Nanobody design against a Bacteroidota dual OB-containing domain-containing protein

Target sequence: MEILILSKTKYGVTQACVGGICIENKQFVRLLDSQGRYQSEDTSFEIGDIWNINFTQSLHRREPHVEDVIINNQAFVKKVDTMESFIKDLNVTIWENDIMNIFDGKMLWQVNGKGYLSENTKNYPTNSVGFWISDVDLIFSNGYYIYEKNGSSKPIVYKGSEAPIHIIPKGKLIRLSLAKWWKPDGSENEERCYLQLSGWYSNKPESK

Starting nanobody, numbered sequentially along its chain: EVQLVESGGGLVQAGGSLRLSCVASGIDIEDSQNAWYRQPPGNERDWVATIHKKKTLYADSVKGRFTVSRDNAKNTLYLQMNSLEPEDTATYYCWDYDNLIWGQGTLVTVSS

Predicted starting complex, target first:
């Protein structure tokens, strides 16, 4: 299947999480190596690449983290320079406008504005990744993109591998993700998936 | 072909002012997000200021002293630097986020 590479994020010291979408069936995927491990940080996968990939579904899945696939083989096809238009032309779901709409409207918000899913709600989005077009500019500050509207401030931690742009303008196509389940300090037996921002897209070539 | 060319650097005494220019070609600066960075001698490149449309952002070290602006008719980005301090000594670079391109830089030296 042809896979568009959407994200590459650092994992640990030497590994990378590589996210993509299958062009044929619009399935989100996270590409594991043939041994079921994260990609090397030196992986050949680059954002904007199309690769022809044979893969199998991972059997180790916990909602909403349903995207893991194990690669059997891979071949580079081409690079897409007009990522925003290309993704929009796939007719995939894009959350629009207010941040309350992301992840099927199922996010909870801490007093400090950080977004999360709680295992206790038992009400999860279909995927742990997705696309969003914000109705306000997002301002980068101290590792976070700040969504600010109506006196409320919602910081979204940046986890992309590319240098952050200081302003993601409203109307830009954004990729969001949810961190793996984790138990924060002070939560009584509650695991959470925290909201992350992993990239944005334009119709210009990616970093070269 | 996209190109950024900085000018206006030079030697100035502490407390003085300079205005840097960045002339863009091959793009419309009005549609771009642009930034000023600076690289002090022997140090890494530091962010100074960013402009996109009407929105401007500044590093804490330059707030109230520096102003980023643009002239769309001249396709030019500016950095007005006032109340200069010796710590402002650096090579100043113009950056275009949308095209991922740097200018060549212009040296600013602030003497005591």
């Amino acid at each position: 299947m042809e896979i568009l590479i959407l994200s590459k994020t650092k994992y640990g010291v030497t590994q990378a999480c590589v996210g993509g979408i299958c062009i044929e069936n619009k399935q989100f995927v996270r590409l594991l190596d043939s041994q079921g491990r994260y990609q090397s940080e030196d992986t050949s996968f680059e954002i904007g690449d199309i690769w022809n990939i044979n893969f199998t579904q991972s059997l180790h899945r916990r909602e909403p983290h349903v995207e893991d696939v194990i690669i059997n083989n891979q071949a580079f096809v081409k690079k897409v320079d007009t990522m925003e238009s290309f993704i929009k032309d796939l007719n995939v779901t894009i959350w629009e406008n207010d941040i309350m709409n992301i992840f099927d409207g199922k996010m909870l918000w801490q007093v400090n504005g950080k977004g999360y899913l709680s295992e206790n709600t038992k009400n999860y989005p279909t995927n742990s990744v997705g696309f969003w077009i914000s109705d306000v500019d997002l301002i980068f500050s101290n590792g976070y993109y700040i969504y600010e509207k109506n006196g409320s401030s919602k910081p979204i931690v940046y986890k992309g591998s590319e240098a952050p742009i200081h302003i993601i303008p409203k109307g830009k196509l954004i990729r969001l993700s949810l961190a793996k389940w984790w138990k924060p300090d002070g939560s009584e037996n509650e695991e959470r998936c925290y909201l992350q921002l992993s990239g944005w897209y334009s119709n210009k070539p990616e970093s070269k | 072909e996209v190109q950024l060319v900085e000018s206006g650097g030079g030697l100035v005494q502490a407390g003085g002012s300079l205005r840097l220019s960045c002339v863009a070609s091959g793009i419309d600066i009005e549609d771009s997000q642009n930034a000023w960075y600076r690289q002090p001698p022997g140090n890494e490149r530091d962010w100074v200021a960013t402009i996109h449309k009407k929105k401007t952002l500044y590093a804490d070290s330059v707030k109230g002293r520096f102003t980023v602006s643009r002239d769309n008719a001249k396709n030019t980005l500016y950095l007005q630097m006032n109340s200069l301090e010796p710590e402002d000594t650096a090579t100043y670079y113009c950056w275009d986020y949308d095209n991922l391109i740097w200018g060549q830089g212009t040296l600013v030296t602030v003497s005591s």

All structures and changes in binding described here were computed, and none was measured.

The first variant made the replacements S32V, D98E and N99Y in the starting binder. Ser32 in CDR1 had no stable contact, while Asp98 and Asn99 in CDR3 grazed target Lys204. Predicted binding worsened. No reliable pose emerged to explain why, and the starting design remained the baseline.

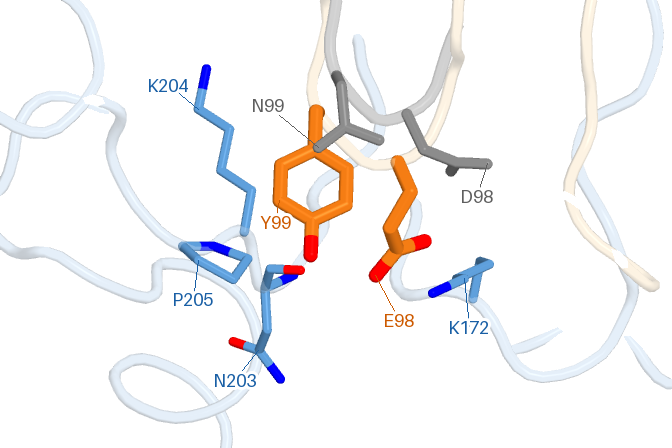
D98E and N99Y near target Lys172, Lys204 and Pro205, with old side chains gray, new ones orange and target residues blue. Here and below, any dashes link polar atoms that lie close in one sampled model; the text counts only contacts that most of the models share.

The next variant paired D98E and N99Y with L100R, replacing a CDR3 leucine that lay against target Ser207. Computed affinity rose sharply, and all three were carried into a new baseline. Glu98 formed a salt bridge with target Lys172 and a hydrogen bond to Ser202. Tyr99 rested on target Lys204 and Pro205, bonding to the proline's backbone, while Arg100 lay against Trp200 and paired with Glu162. Complementary charges probably helped, although the first variant showed that D98E and N99Y did not guarantee a gain.

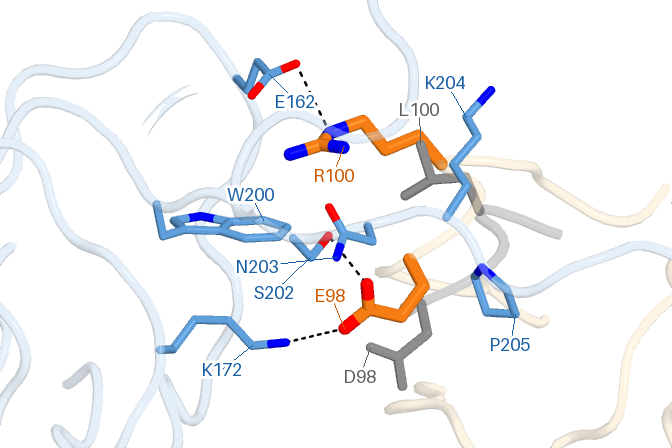
L100R and D98E near target Glu162, Lys172, Trp200 and Ser202.

Y99T and R100F replaced the tyrosine on target Lys204 and Pro205 and the arginine on Glu162 and Trp200. This variant was predicted to fall far short of the baseline. Thr99 made only glancing contact, and Phe100 shifted to target Pro205, Glu206 and Ser207. Losing the salt bridge and the tyrosine's broad surface likely outweighed the new packing.

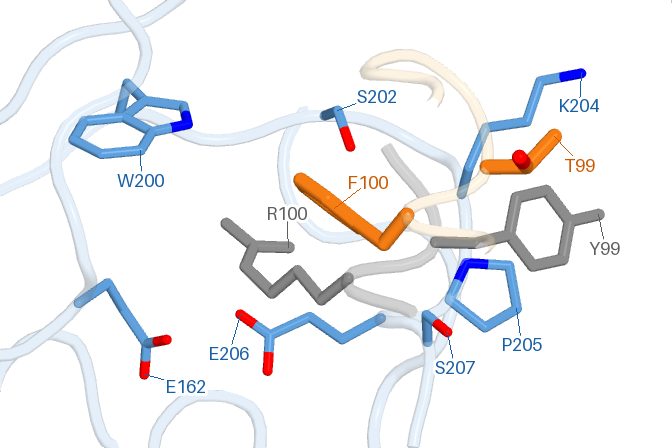
R100F and Y99T near target Glu162, Trp200, Pro205 and Ser207.

In CDR2, T50V and L57Y changed a threonine touching target His166 and a leucine nestled against Ile139, His166 and Ile167. The pair was predicted to be highly detrimental to binding. There was no dependable pose, but tyrosine may have been too bulky, or the threonine hydroxyl may have mattered.

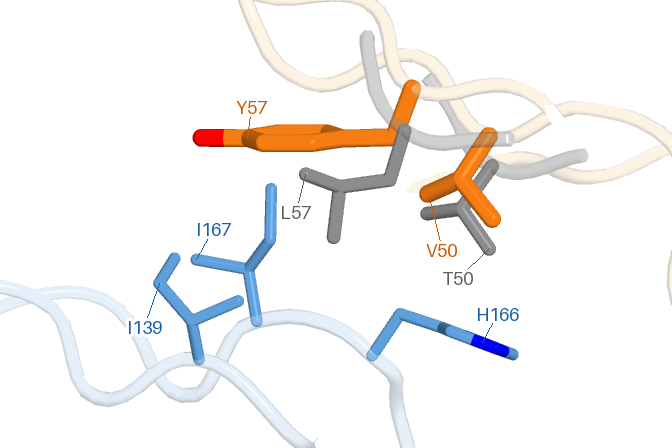
L57Y and T50V near target Ile139, His166 and Ile167.

L57D replaced the same leucine, while Y99R removed the ring lying on target Lys204 and Pro205. Modelled binding worsened greatly, and the binder could not be placed with confidence. A carboxylate among isoleucines and an arginine beside a lysine were both plausible liabilities.

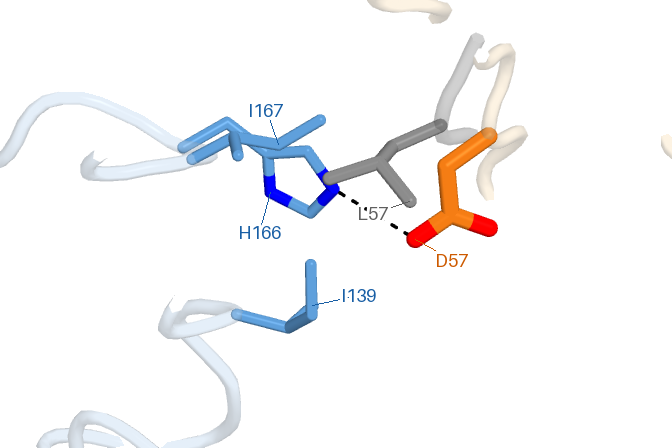
L57D near target Ile139, His166 and Ile167.

K55Q and L57A shortened that leucine and neutralized CDR2 Lys55, which paired with target Asp137 and touched Ile167. Expected affinity fell steeply. No credible pose resulted, perhaps because a salt bridge and adjacent hydrophobic packing were removed together.

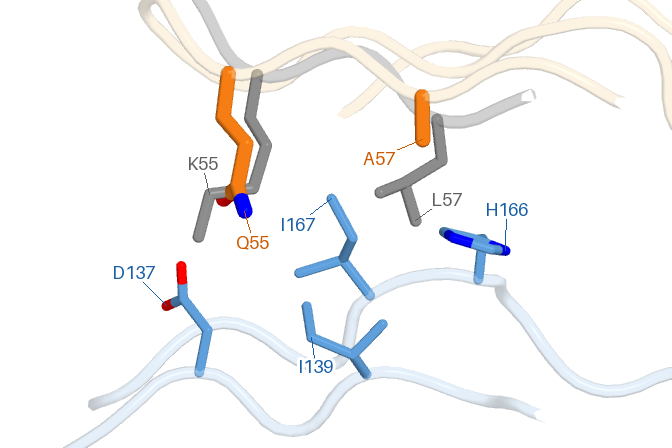
L57A and K55Q near target Asp137, Ile139, His166 and Ile167.

H52V and K55H altered the CDR2 histidine resting on target Pro169 and the lysine paired with Asp137. The variant badly underperformed the baseline in predicted binding, and its placement was uncertain. Histidine, shorter than lysine and mostly neutral, was probably a poor partner for Asp137, though the valine could also have contributed.

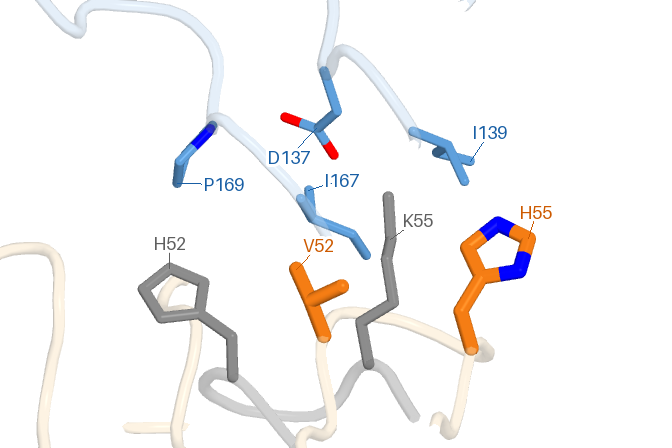
K55H and H52V near target Asp137, Ile167 and Pro169.

The following variant combined S32I, Y97S and Y99E. Ser32 had no lasting contact, CDR3 Tyr97 leaned on target Ile165 and hydrogen-bonded to His166, and Tyr99 covered Lys204 and Pro205. The combination was computed to be detrimental. Ile32 found no steady partner, and Ser97 and Glu99 only brushed the target. Reduced packing was a likely cause, which an acid near Lys204 did not offset.

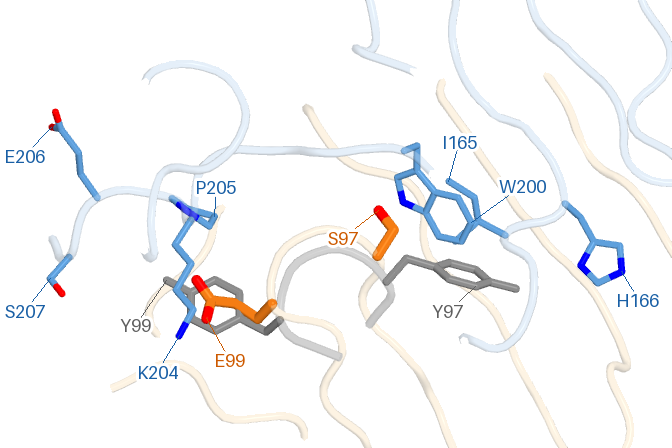
Y99E and Y97S near target Ile165, His166, Lys204 and Pro205.

Y97S was then paired with H52R, replacing the tyrosine at target Ile165 and His166 and the histidine at Pro169. Predicted binding held about level, and the baseline was kept. Arg52 reached target Ile167 as well as Pro169, and Ser97 still touched Ile165. The binder's Gln33 and Tyr37 gained hydrogen bonds to the target backbone at His166 and Pro164, respectively, and its Trp95 met Ile165. These gains may have compensated for the missing ring.

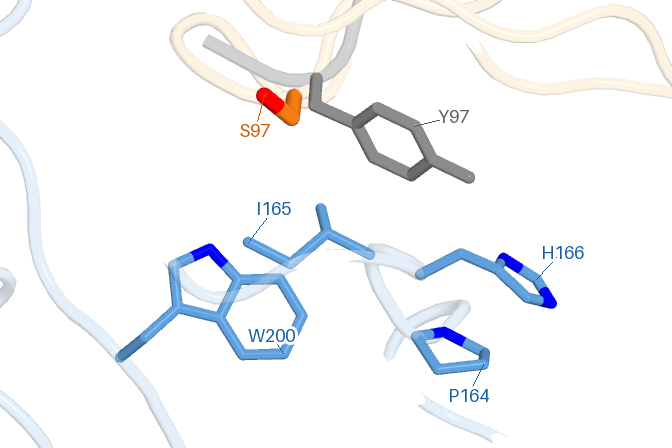
Y97S near target Pro164, Ile165, His166 and Trp200.

K54D and Y97G reversed the charge of a CDR2 lysine with no stable contact and removed the Tyr97 side chain from target Ile165 and His166. Computed affinity rose, and both replacements entered the baseline. Asp54 had no steady partner, and Gly97 only skimmed target Ile165 and Trp200. The same bonds from binder Gln33 and Tyr37 appeared again, and Trp95 gained contact with target Ala163. Removing the ring may have let its neighbors settle closer, but an effect of K54D could not be excluded.

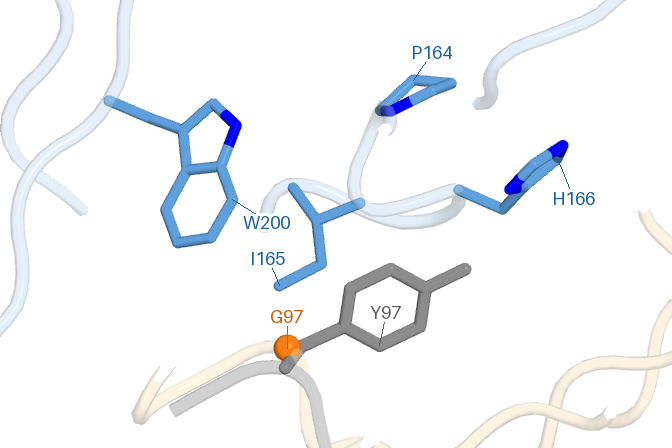
Y97G near target Pro164, Ile165, His166 and Trp200.

Q33L and Y99N came next. Gln33 in CDR1 lay against target Ile165 and Ile167 and bonded to the backbone of His166 and Ile167, while Tyr99 rested on Lys204 and Pro205. The variant was modelled to bind far less well than the new baseline, with no trustworthy pose. Leucine's side chain cannot form hydrogen bonds, a likely cost alongside the lost tyrosine.

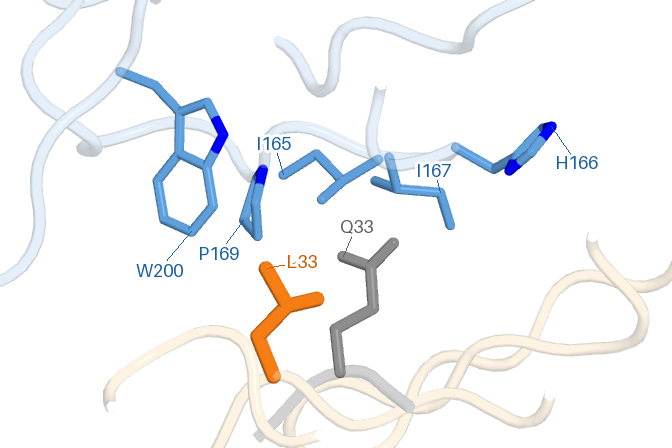
Q33L near target Ile165, His166 and Ile167.

L57V, E98L and R100P trimmed the leucine on target His166 and Ile167 and removed the residues paired with Lys172 and Glu162. They were predicted to be detrimental to binding. Val57 kept only target Ile167, Leu98 moved to Pro205, and Pro100 had no consistent contact. The binder's Trp95 and Trp102 also left target Ala163. Nonpolar side chains apparently did not make up for the salt bridges.

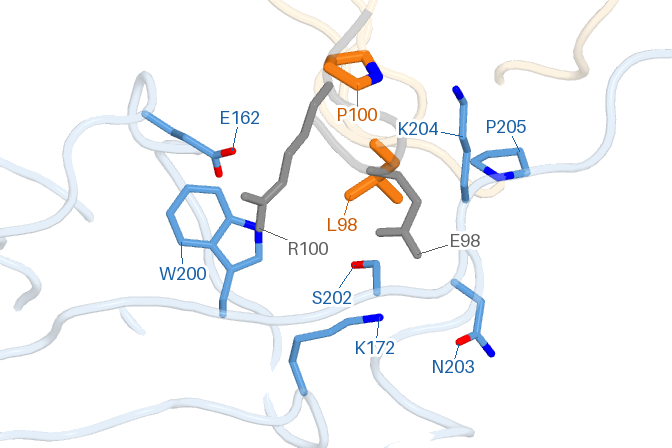
E98L and R100P near target Glu162, Lys172, Trp200 and Pro205.

E98L, Y99N and R100H changed the CDR3 stretch that engaged target Lys172, Lys204, Pro205, Glu162 and Trp200. Expected binding worsened. Leu98 met target Ile165 and Pro169, Asn99 bonded to Ser202, and His100 hydrogen-bonded to Glu162 and Trp200. However, the CDR3 salt bridges were gone, as was the one from binder Lys55 to target Asp137, suggesting that neutral hydrogen bonds were an incomplete substitute.

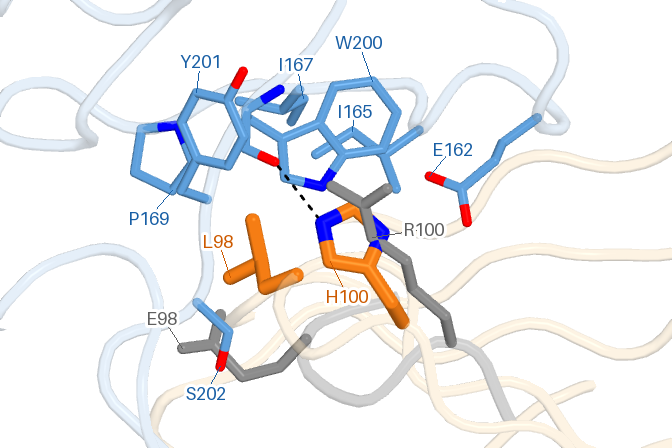
R100H and E98L near target Glu162, Ile165, Pro169 and Trp200.

L57F and G97D enlarged the leucine on target His166 and Ile167 and the glycine skirting Ile165 and Trp200. Predicted affinity dropped sharply, and no convincing pose was found. Crowding at position 57 or a charge beside nonpolar target residues could each have been responsible.

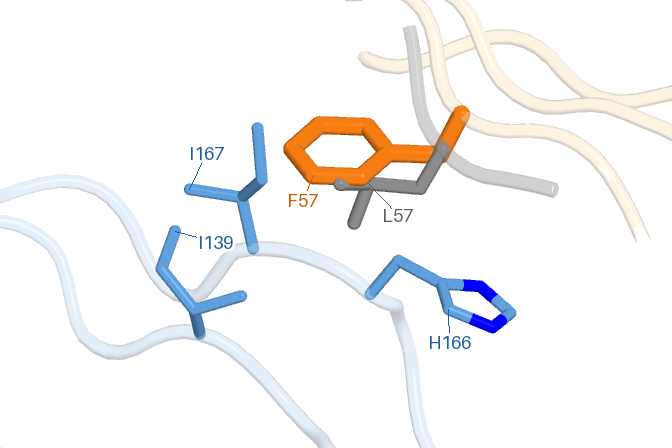
L57F near target Ile139, His166 and Ile167.

G26Y, Q33M and R100Q replaced a CDR1 glycine without stable contacts, the glutamine bonded to the target backbone, and the arginine on Glu162 and Trp200. This variant trailed the baseline by a wide margin in computed binding. With its pose unresolved, the loss of polar anchors at positions 33 and 100 was only a plausible explanation.

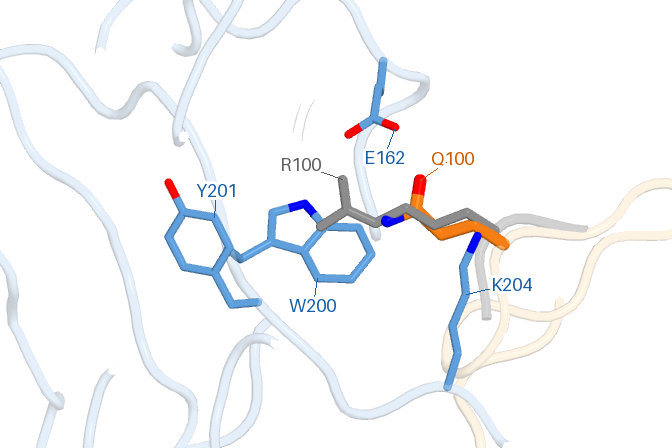
R100Q near target Glu162 and Trp200, with the variant laid onto the earlier design's pose.

G97Q and R100Q added a side chain beside target Ile165 and Trp200 and removed the arginine paired with Glu162. The pair was modelled as strongly detrimental. Gln97 touched target Ile165, and Gln100 moved to Glu206. Binder Gln33 and Tyr37 lost their bonds to the backbone of target His166 and Pro164. Renewed bulk at position 97 may have displaced them, compounding the lost salt bridge.

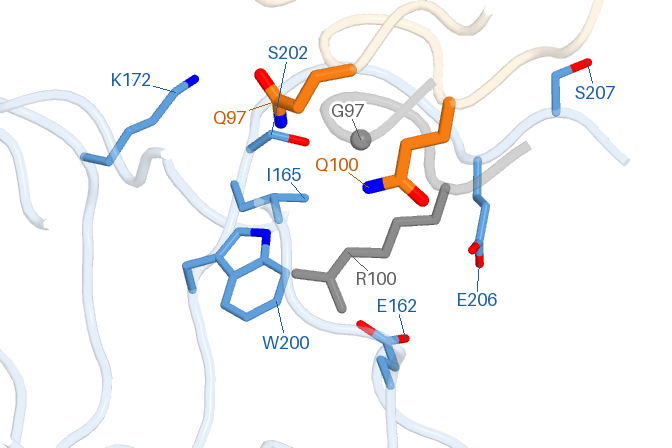
R100Q and G97Q near target Glu162, Ile165, Trp200 and Glu206.

Q33V, K55L and Y99D replaced the glutamine bonded to target His166 and Ile167, the lysine paired with Asp137, and the tyrosine on Lys204 and Pro205. Predicted binding worsened. Val33 touched target Ile165 and Pro169, Leu55 kept Ile167, and Asp99 kept Lys204. Some packing survived, so the missing hydrogen bonds and salt bridge probably contributed.

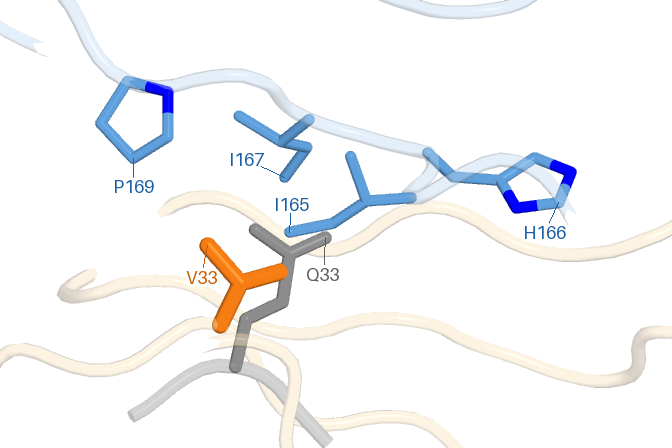
Q33V near target Ile165, His166, Ile167 and Pro169.

The best design overall carried K54D, Y97G, D98E, N99Y and L100R. It was predicted to bind far better than the starting nanobody, with moderate confidence in the modelled interface.

Final sequence: EVQLVESGGGLVQAGGSLRLSCVASGIDIEDSQNAWYRQPPGNERDWVATIHKDKTLYADSVKGRFTVSRDNAKNTLYLQMNSLEPEDTATYYCWDGEYRIWGQGTLVTVSS

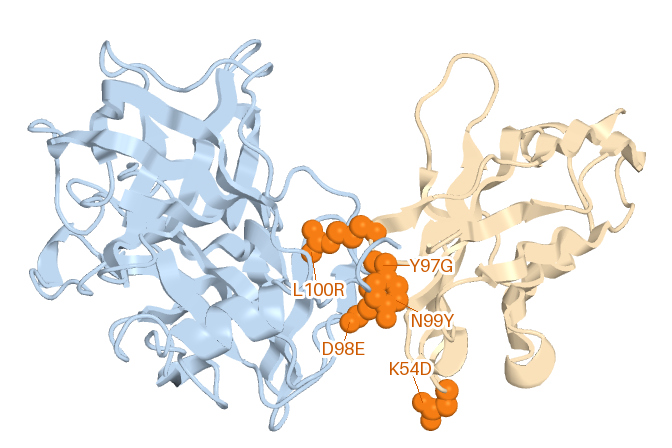
The whole final complex, with the target pale blue, the binder pale orange and side chains that differ from the start as orange spheres.

The predictions favored a binder that covered the target loop from Ala163 to Pro169 and placed complementary charges around it. On the binder, Gln33 and Tyr37 supplied hydrogen bonds to that loop's backbone, while Trp47, Thr50, His52, Leu57, Trp95 and Trp102 supplied packing. Lys55 paired with target Asp137, Glu98 with target Lys172, and Arg100 with target Glu162 beside Trp200. Tyr99 offered a broad ring to target Lys204 and Pro205. Position 97 appeared to need little or no side chain, leaving room for its neighbors.

The predictions disfavored variants with nonpolar residues at position 33, neutral residues in place of the salt bridges, a replacement for Tyr99, or anything larger, smaller or charged in place of Leu57. Because every variant combined replacements, these preferences were inferred from recurring patterns and were not established one position at a time.